Sequence changes in a nanobody directed at bacterial cytidine deaminase

The starting design is a nanobody (VHH) that lies across a helix and a neighbouring strand of bacterial cytidine deaminase. All structures and effects on binding described here are a computational model's presumably reasonable estimates, not measurements. Residues are numbered sequentially along each chain, not by an antibody scheme.

Target sequence: MSSNGGTTSPGDEDLVRIASLTRQRAYAPYSQYRVGAAIRTRRGKVTAGANVENASYGLTVCAERNAVFQAVNAGEKGFEVIAVVADDLPRPCGACLQVLTEFCEPELRVILASAAGAREVARLADLLPRPFKLEQRD

Starting design: QVQLVETGGGLVQPGGSLRLSCTASGFTDHSGPETWYRQAPGKQRELVAVIFTGGGTANYTDSVRGRFTISRDNTKNMVYLQMNSLKPEDTAVYYCNVHLSESWGQGTQVTVSS

Folding the sequences together gives this model.
Amino acid sequence: MSSNGGTTSPGDEDLVRIASLTRQRAYAPYSQYRVGAAIRTRRGKVTAGANVENASYGLTVCAERNAVFQAVNAGEKGFEVIAVVADDLPRPCGACLQVLTEFCEPELRVILASAAGAREVARLADLLPRPFKLEQRD
Amino acid sequence: QVQLVETGGGLVQPGGSLRLSCTASGFTDHSGPETWYRQAPGKQRELVAVIFTGGGTANYTDSVRGRFTISRDNTKNMVYLQMNSLKPEDTAVYYCNVHLSESWGQGTQVTVSS
């Protein structure tokens, strides 16, 4: 059970591997904490990103946001799963979870994976159950 | 139905090169990621390379970075893996995959020995 913090499919493990490869492209010279993420739509499209640190840490963009921003800019919708990989089990910050909530349904599966093989799977709604929301205007 | 056919494997000496080809059918477009995996005897299948759609970034596992190149020809519905500076440790059956499909081809054997 410790190697799987929840249930993952073979396709989920391939997504984790893509996130893990993408993690190698992180820019993290200050913390040396490299994170990779890969997000998949229900139609099977995948985008991936890694964290990009800034010396002013508040300007750092996390892997999750880089992955989803690329997908949104490509016009993608309907996300089913995101994988996030780091040395230890990552814990997406509230800002990253709020960004995911903007584009993803509460049922989005979030796979948290460590380099050593630990896994945890949660729904987005379980990680951020009452996100801030505004109604869209016409 | 997704069908995957890998070709181009063979026996080469260390330092040699091979180009693997993958034909994928049963997709309506090729906007998802294309990957190459390999499986050495007695080992688990490992991801070697990935390329994303739209002229996207390619990425590689550390053991092959700088030596292998994944590419795609959308007009021919083909995915390639150019393997240079081959080492005995690269010996494996190589498999392609598209859109993280759970279907696999038979793979193509690459053997690197002196």

On the target helix, binder framework residue Tyr37 hydrogen-bonds to Asp14, while binder Leu47 rests against Arg17, Ile18 and Leu21. Binder Arg65 hydrogen-bonds to target Gln24, close to the like charge of Arg25. In CDR1, Ser31 and Pro33 meet the target strand at Lys45 and Val46. In CDR2, Phe52 spans target Ile18, Val46 and Ala48, Val50 touches Ile18, and Asn59 lies against Leu21 and Arg25. Leu100 of CDR3 covers target Asp14, Leu15 and Ile18.

1. S31Y+G32R+F52L+N59K is expected to reduce affinity greatly, so the starting design stays. The variant cannot be placed reliably, leaving only the old contacts to reason from. Leucine may cover target Ile18, Val46 and Ala48 less fully than the Phe52 ring, while binder Arg32 and Lys59 would bring positive charge toward target Lys45 and Arg25.

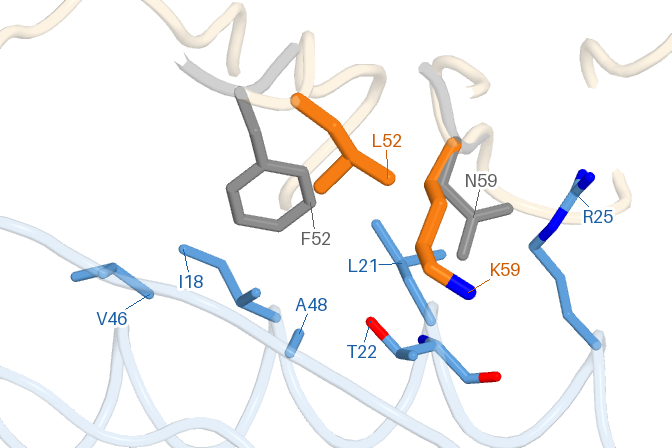
F52L and N59K laid onto the earlier pose near target Ile18, Leu21, Arg25 and Val46, with old side chains gray, new ones orange and target residues blue. In every panel, a dashed line is a polar contact in that particular model; some don't hold up in repeat predictions, and the text doesn't count them.

2. With E34L+G54N+G55T+H99N, predicted affinity rises sharply, and this becomes the best design so far. Neither CDR2 glycine had a stable contact, but Asn54 now lies against target Lys45 and hydrogen-bonds to Glu76, while Thr55 grazes target Thr47 and Ala74. Binder Leu34 and Asn99 make no lasting contact. Elsewhere, binder Asn59 gains a hydrogen bond to target Thr22, and binder Asp62 meets Gln24. The wider reach of CDR2 plausibly helps, although no single change can be credited.

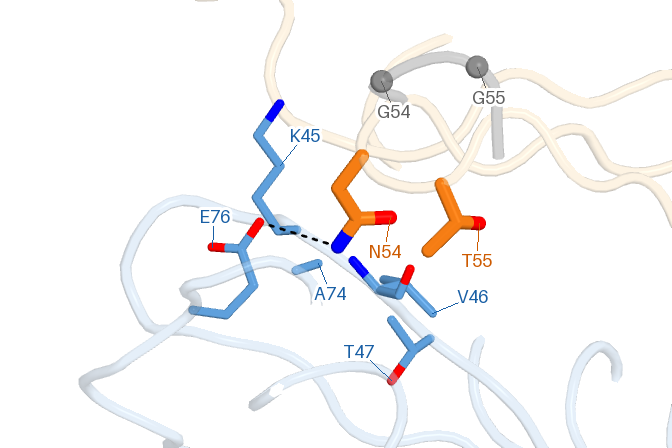
G54N and G55T near target Lys45, Thr47, Ala74 and Glu76, with the old binder laid onto the new pose.

3. The predicted effect of S31Y+G32L+N54I+T55S is strongly negative. In the best design so far, Ser31 hydrogen-bonds to the backbone of target Arg43 and touches Lys45, while binder Gly32 skims Gly44. The variant has no dependable pose, but bulky residues may crowd this close approach. Isoleucine also cannot reproduce the hydrogen bond from Asn54 to target Glu76.

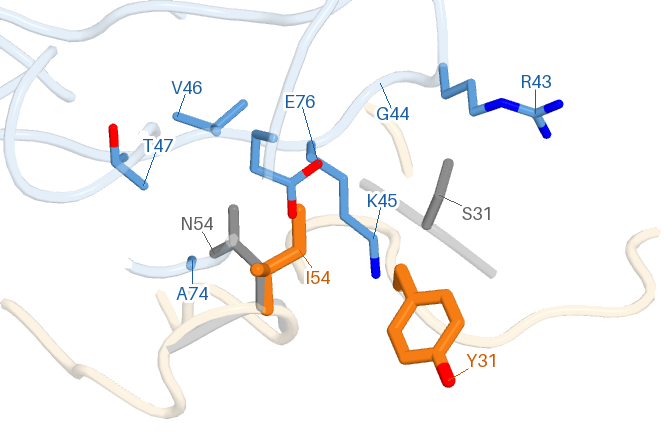
S31Y and N54I laid onto the earlier pose near target Arg43, Lys45 and Glu76.

4. D29S+S31A+G32S+L100F is expected to hurt considerably. Binder Leu100 touched target Asp14 and Ile18, and phenylalanine extends this to Gly11, Leu15, Arg40 and Val46. In CDR1, however, Ala31 loses the serine's hold on target Arg43 and Lys45, Ser29 has no stable partner, and Ser32 only brushes the strand. The broader contact may fail to repay these losses, or the ring may itself be too large.

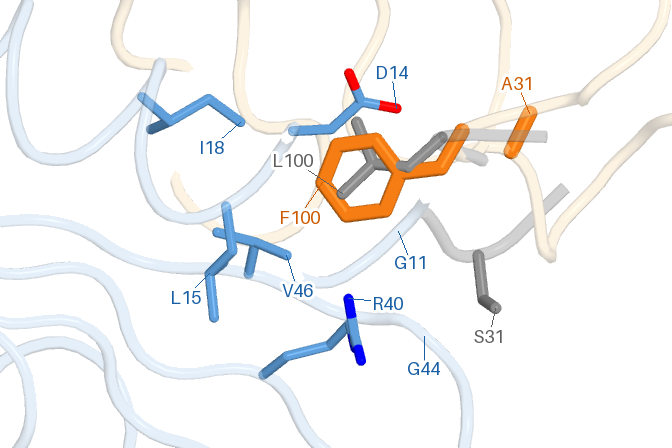
L100F and S31A with target Asp14, Leu15, Ile18, Arg40 and Gly44.

5. Predicted affinity falls with D29G+S31A+G32Q+L100G. Binder Gly100 trades side-chain packing against target Asp14 and Ile18 for a backbone hydrogen bond to Asp14. In CDR1, Ala31 still touches target Lys45 but lacks the bond to Arg43, Gly29 loses a faint contact with Arg43, and Gln32 settles against Gly44. Binder Asn54 gains a bond to the target's Val46 backbone, yet the losses apparently weigh more.

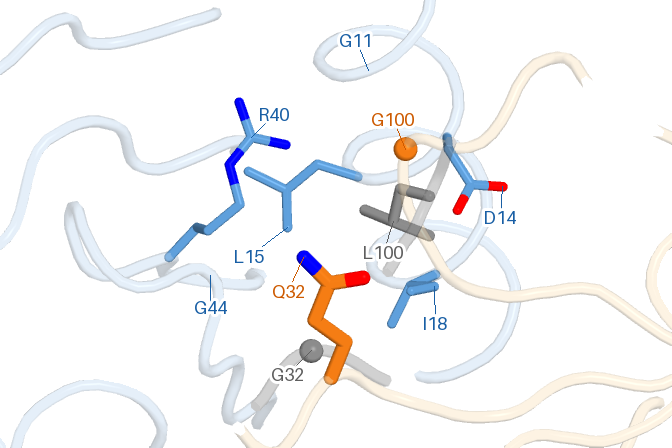
L100G and G32Q with target Asp14, Ile18 and Gly44.

6. For F52I+L100A, the model expects a large loss of affinity and finds no reliable placement. Both original side chains lay against target Ile18, with binder Phe52 also covering Val46 and Ala48. Shrinking them together may remove too much nonpolar contact, but the variant does not show whether both changes are harmful.

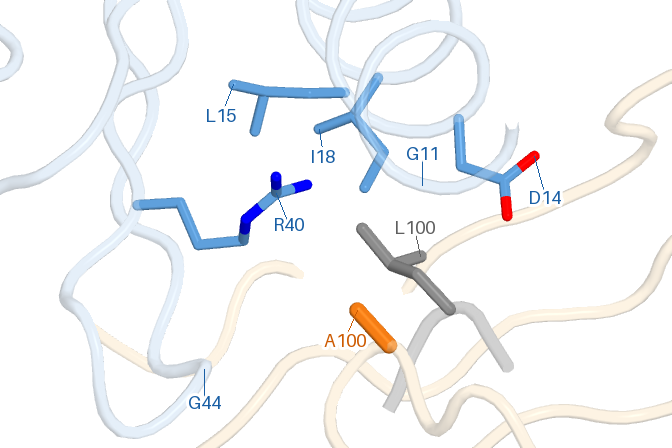
L100A with target Asp14, Leu15 and Ile18.

7. A58W+N59Y has a strongly negative predicted effect. Binder Ala58 had no stable contact, whereas Asn59 rested on target Leu21 and hydrogen-bonded to Thr22. Adjacent aromatic residues may be too bulky to preserve that fit against the helix, although no trustworthy pose is available to confirm this.

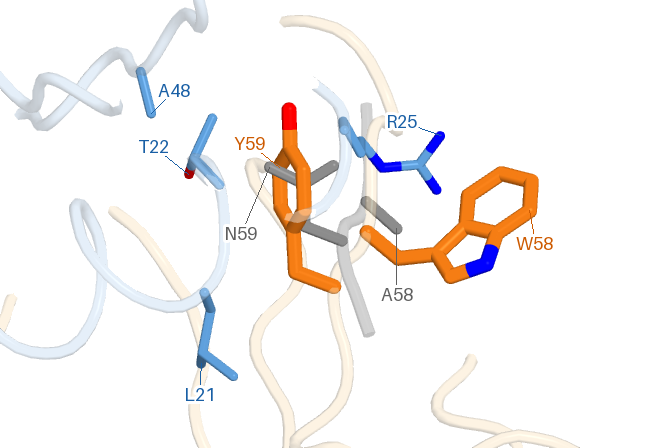
N59Y and A58W with target Leu21, Thr22 and Arg25.

8. S31T+N54S is expected to reduce affinity substantially. Binder Thr31 stays against target Lys45 but, despite retaining a hydroxyl, loses the bond to the Arg43 backbone. The shorter Ser54 reaches neither Lys45 nor Glu76 of the target. Binder Ala58 and Asn59 gain contacts with target Arg25, while binder Asp62 and Glu102 leave Gln24 and Pro10, respectively. Even conservative changes thus seem able to shift the whole interface.

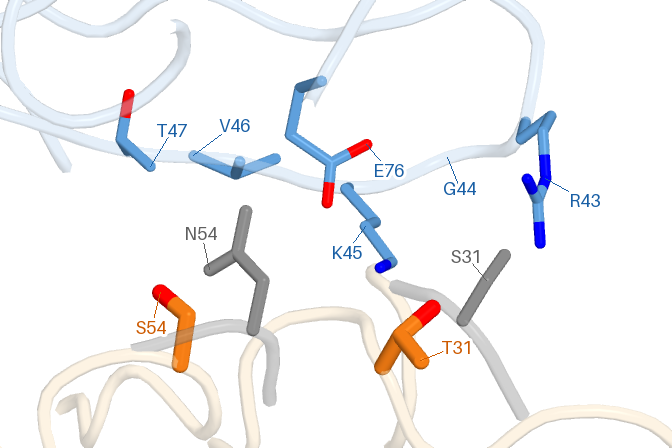
S31T and N54S with target Arg43, Lys45 and Glu76.

9. H30I+N54I is expected to enhance affinity, and both changes are carried forward. Binder Ile54 gives up the hydrogen bond to target Glu76 and instead nestles among Lys45, Thr47 and Glu76, whose side-chain carbons can offer a nonpolar surface. Binder Pro33 gains contact with target Ile18, and binder Asn59 loses its bond to Thr22. Position 30 has no stable contact before or after, though it could influence the loop. The presence of N54I in variant 3 suggests that the loss there arose from the accompanying changes.

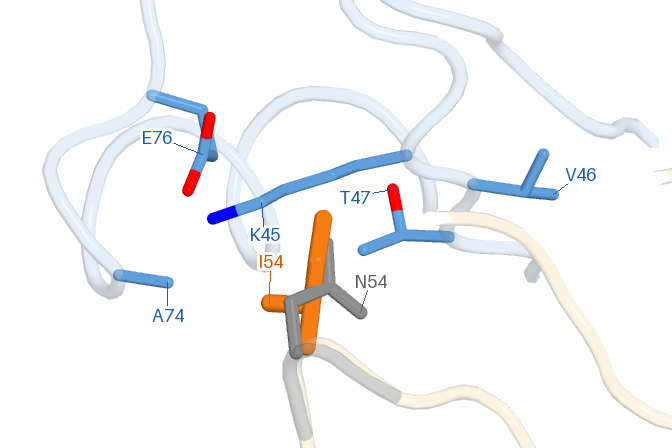
N54I with target Lys45, Thr47 and Glu76.

10. With S31R+G32D+S101K+E102A, predicted affinity falls steeply, and the binder's position becomes uncertain. Binder Ser101 and Glu102 had only grazed target Asp14 and Pro10, while Ser31 bonded to the target's Arg43 backbone. Arginine there would put a long, positive side chain beside target Lys45, and aspartate would restrict the backbone freedom of Gly32. CDR1 is therefore a plausible source of the loss.

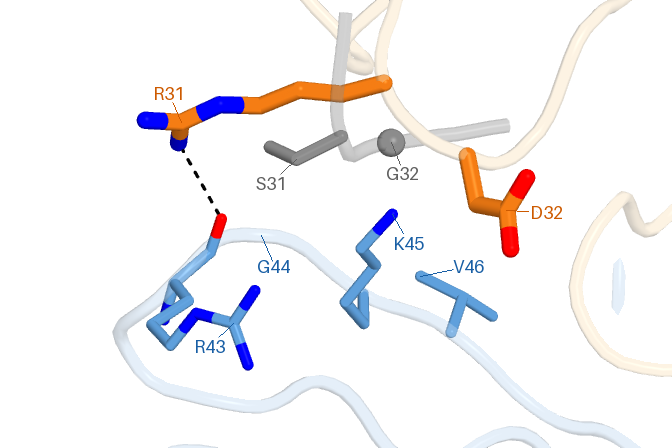
S31R and G32D with target Arg43, Gly44, Lys45 and Val46.

11. F52I+I54D is expected to hurt badly. Binder Ile52 keeps contact with target Val46 but loses Ile18 and Ala48. Binder Asp54 forms a salt bridge with target Lys45, yet also sits near the negative Glu76, which may cancel the benefit. Further along, binder Ala58 and Asn59 gain hydrogen bonds to target Arg25 as Asp62 releases target Gln24. The new polar contacts apparently do not replace the lost packing.

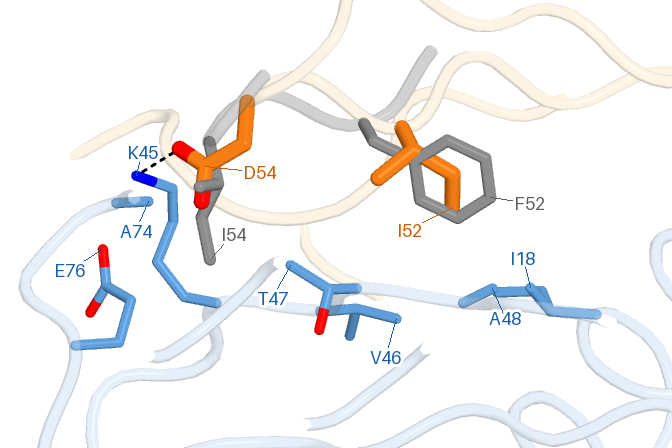
I54D and F52I with target Ile18, Lys45, Val46, Ala48 and Glu76.

12. The predicted effect of D29Y+P33Q is negative and large. Binder Asp29 had no stable partner, but Pro33 sat against target Ile18 and Val46. A longer, polar glutamine may suit that nonpolar spot poorly, a tentative reading because the model cannot settle on a pose.

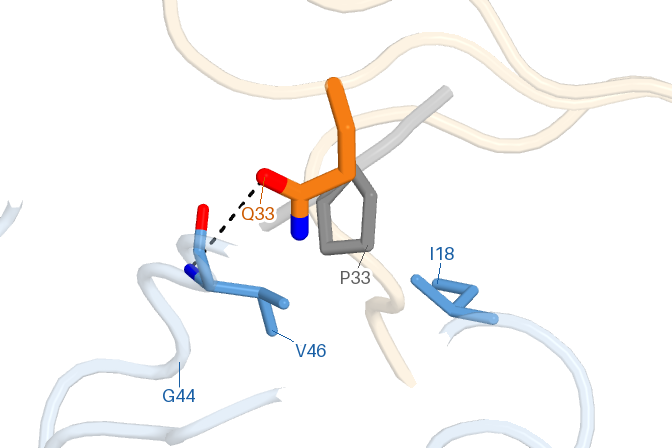
P33Q with target Ile18, Gly44 and Val46.

13. F52W+I54L is expected to reduce affinity sharply, and it yields no credible placement. Both changes preserve hydrophobic character, so shape is the likelier problem. Tryptophan may overfill the space by target Ile18, Val46 and Ala48, and leucine branches differently from the isoleucine that fitted against target Lys45, Thr47 and Glu76.

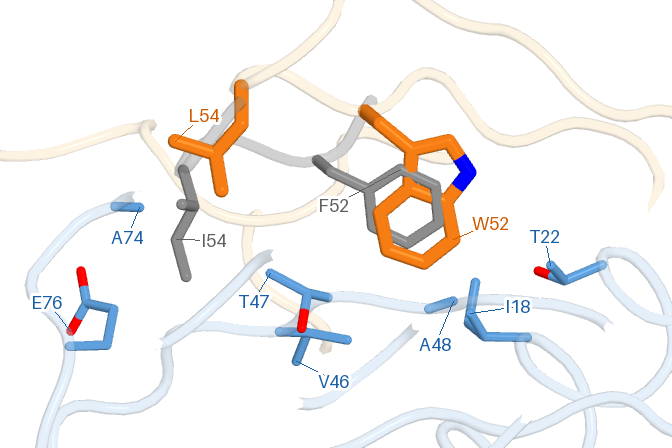
F52W and I54L with target Ile18, Val46, Thr47, Ala48 and Glu76.

14. P33A+L100A is expected to help, and it becomes the best design so far. Unlike proline, alanine has a backbone NH, and binder Ala33 forms a backbone-to-backbone hydrogen bond with target Val46 while still resting against it. Ala100 touches target Asp14 in place of Leu15 and Ile18, and binder Thr35 and Tyr37 gain packing against Ile18 and Asp14, respectively. Binder Ser31 now hydrogen-bonds to target Lys45, while binder Phe52 leaves Val46 and Ile54 leaves Lys45. The smaller residues may let the binder reseat along the strand. L100A also appeared in variant 6, so its effect may depend on its partner, or F52I may explain that loss.

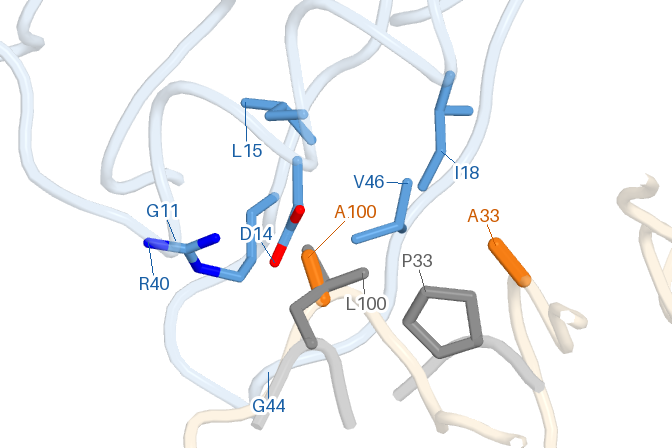
L100A and P33A with target Asp14, Leu15, Ile18 and Val46.

15. Predicted affinity falls markedly with D29N+F52Y+I54L+N59H. Binder Tyr52 keeps the ring's contacts with target Ile18 and Ala48 and adds a hydrogen bond to Thr22, while Leu54 reaches target Gln70 as well as Ala74. However, Asn29 loses the salt bridge that Asp29 now makes with target Lys45, and His59 lacks the asparagine's hydrogen bonds to target Thr22 and Arg25. Backbone bonds from binder Ala58 and Tyr60 to the helix also disappear. This polar network probably matters more than the added contacts.

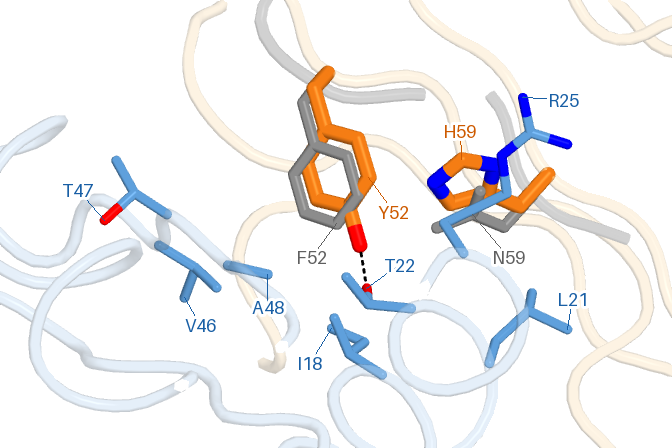
F52Y and N59H with target Ile18, Leu21, Thr22, Arg25 and Ala48.

16. T35N+V50I has a strongly negative predicted effect. Binder Ile50 presses on target Ile18 and Leu21, which valine only brushed, whereas Asn35 retains little of the threonine's contact with target Ile18. Binder Trp104 gains contact with target Asp14, but Tyr60 loses its backbone bond to target Gln24. The binder may tilt on the helix, although these modest differences do not fully explain so large a loss.

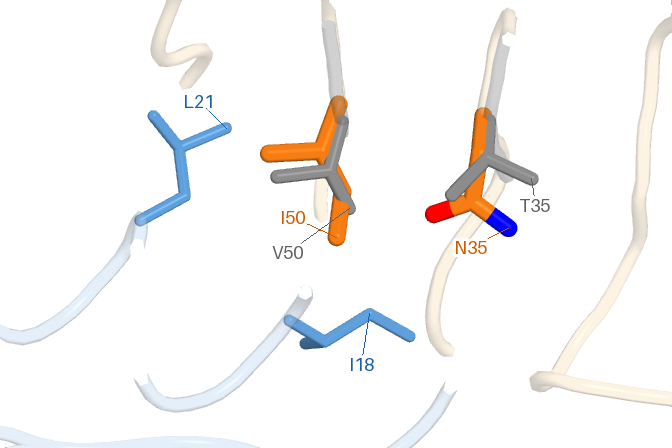
V50I and T35N with target Ile18 and Leu21.

17. D29Y+G32N+T57S+N99Q is expected to reduce affinity greatly. In the best design so far, Asn99 lies along target Gly44, Lys45 and Val46 and hydrogen-bonds to the Val46 backbone, and the longer glutamine keeps none of this. Binder Asn32 bonds to that backbone instead, Tyr29 exchanges the salt bridge with target Lys45 for a bond to the Gly44 backbone, and Ser57 loses a light touch on target Arg25. Binder Ser31 and Ala33 also lose their hydrogen bonds, suggesting a disrupted fit along the strand.

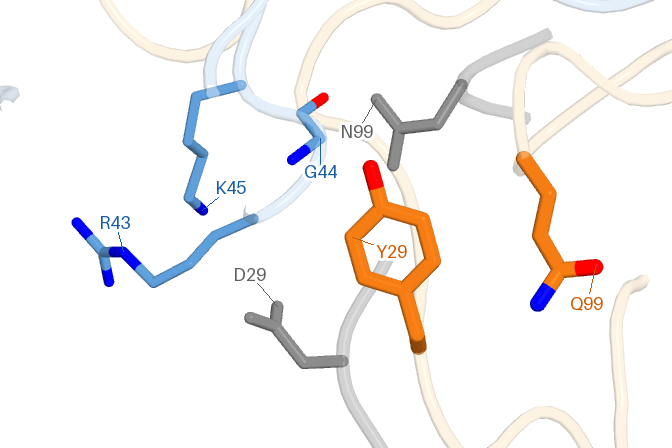
N99Q and D29Y near target Arg43, Gly44 and Lys45, with the old binder laid onto the new pose.

The best design overall is variant 14, whose predicted affinity is far above that of the start. It carries H30I+P33A+E34L+G54I+G55T+H99N+L100A, and its interface is modelled with confidence.

Final design: QVQLVETGGGLVQPGGSLRLSCTASGFTDISGALTWYRQAPGKQRELVAVIFTITGTANYTDSVRGRFTISRDNTKNMVYLQMNSLKPEDTAVYYCNVNASESWGQGTQVTVSS

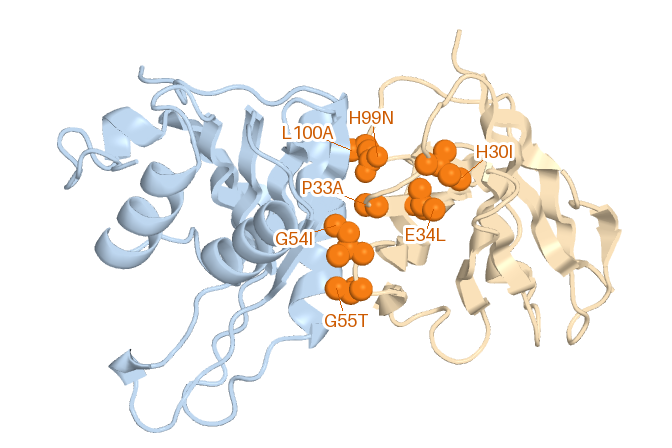
The final complex, with the target pale blue, the binder pale orange and side chains that differ from the start as orange spheres.

Against this target, the predictions favor a nonpolar centre flanked by closely fitted hydrogen bonds. At the centre, binder Thr35, Leu47 and Phe52 cover target Ile18, and binder Ile54 extends the packing to Ala74. Along the target strand, they favor short side chains: binder Asp29 and Ser31 to engage Lys45, and binder Ala33 and Asn99 to bond with the Val46 backbone. On the helix, binder Tyr37 and a small Ala100 meet target Asp14. Binder Asn59 bonds to target Thr22 and Arg25, supported by bonds from the binder's Ala58 backbone to Arg25 and from its Tyr60 backbone and Arg65 to Gln24.

Because every variant combines changes, the evidence against any one residue is indirect. Still, predicted affinity falls in every variant that replaces binder Ser31, Gly32, Phe52 or Asn59, and in those with serine, aspartate or leucine at position 54. The predictions therefore favor keeping the binder compact where it meets the strand, avoiding new charges beside like charges on the target, and declining extra packing that costs existing hydrogen bonds.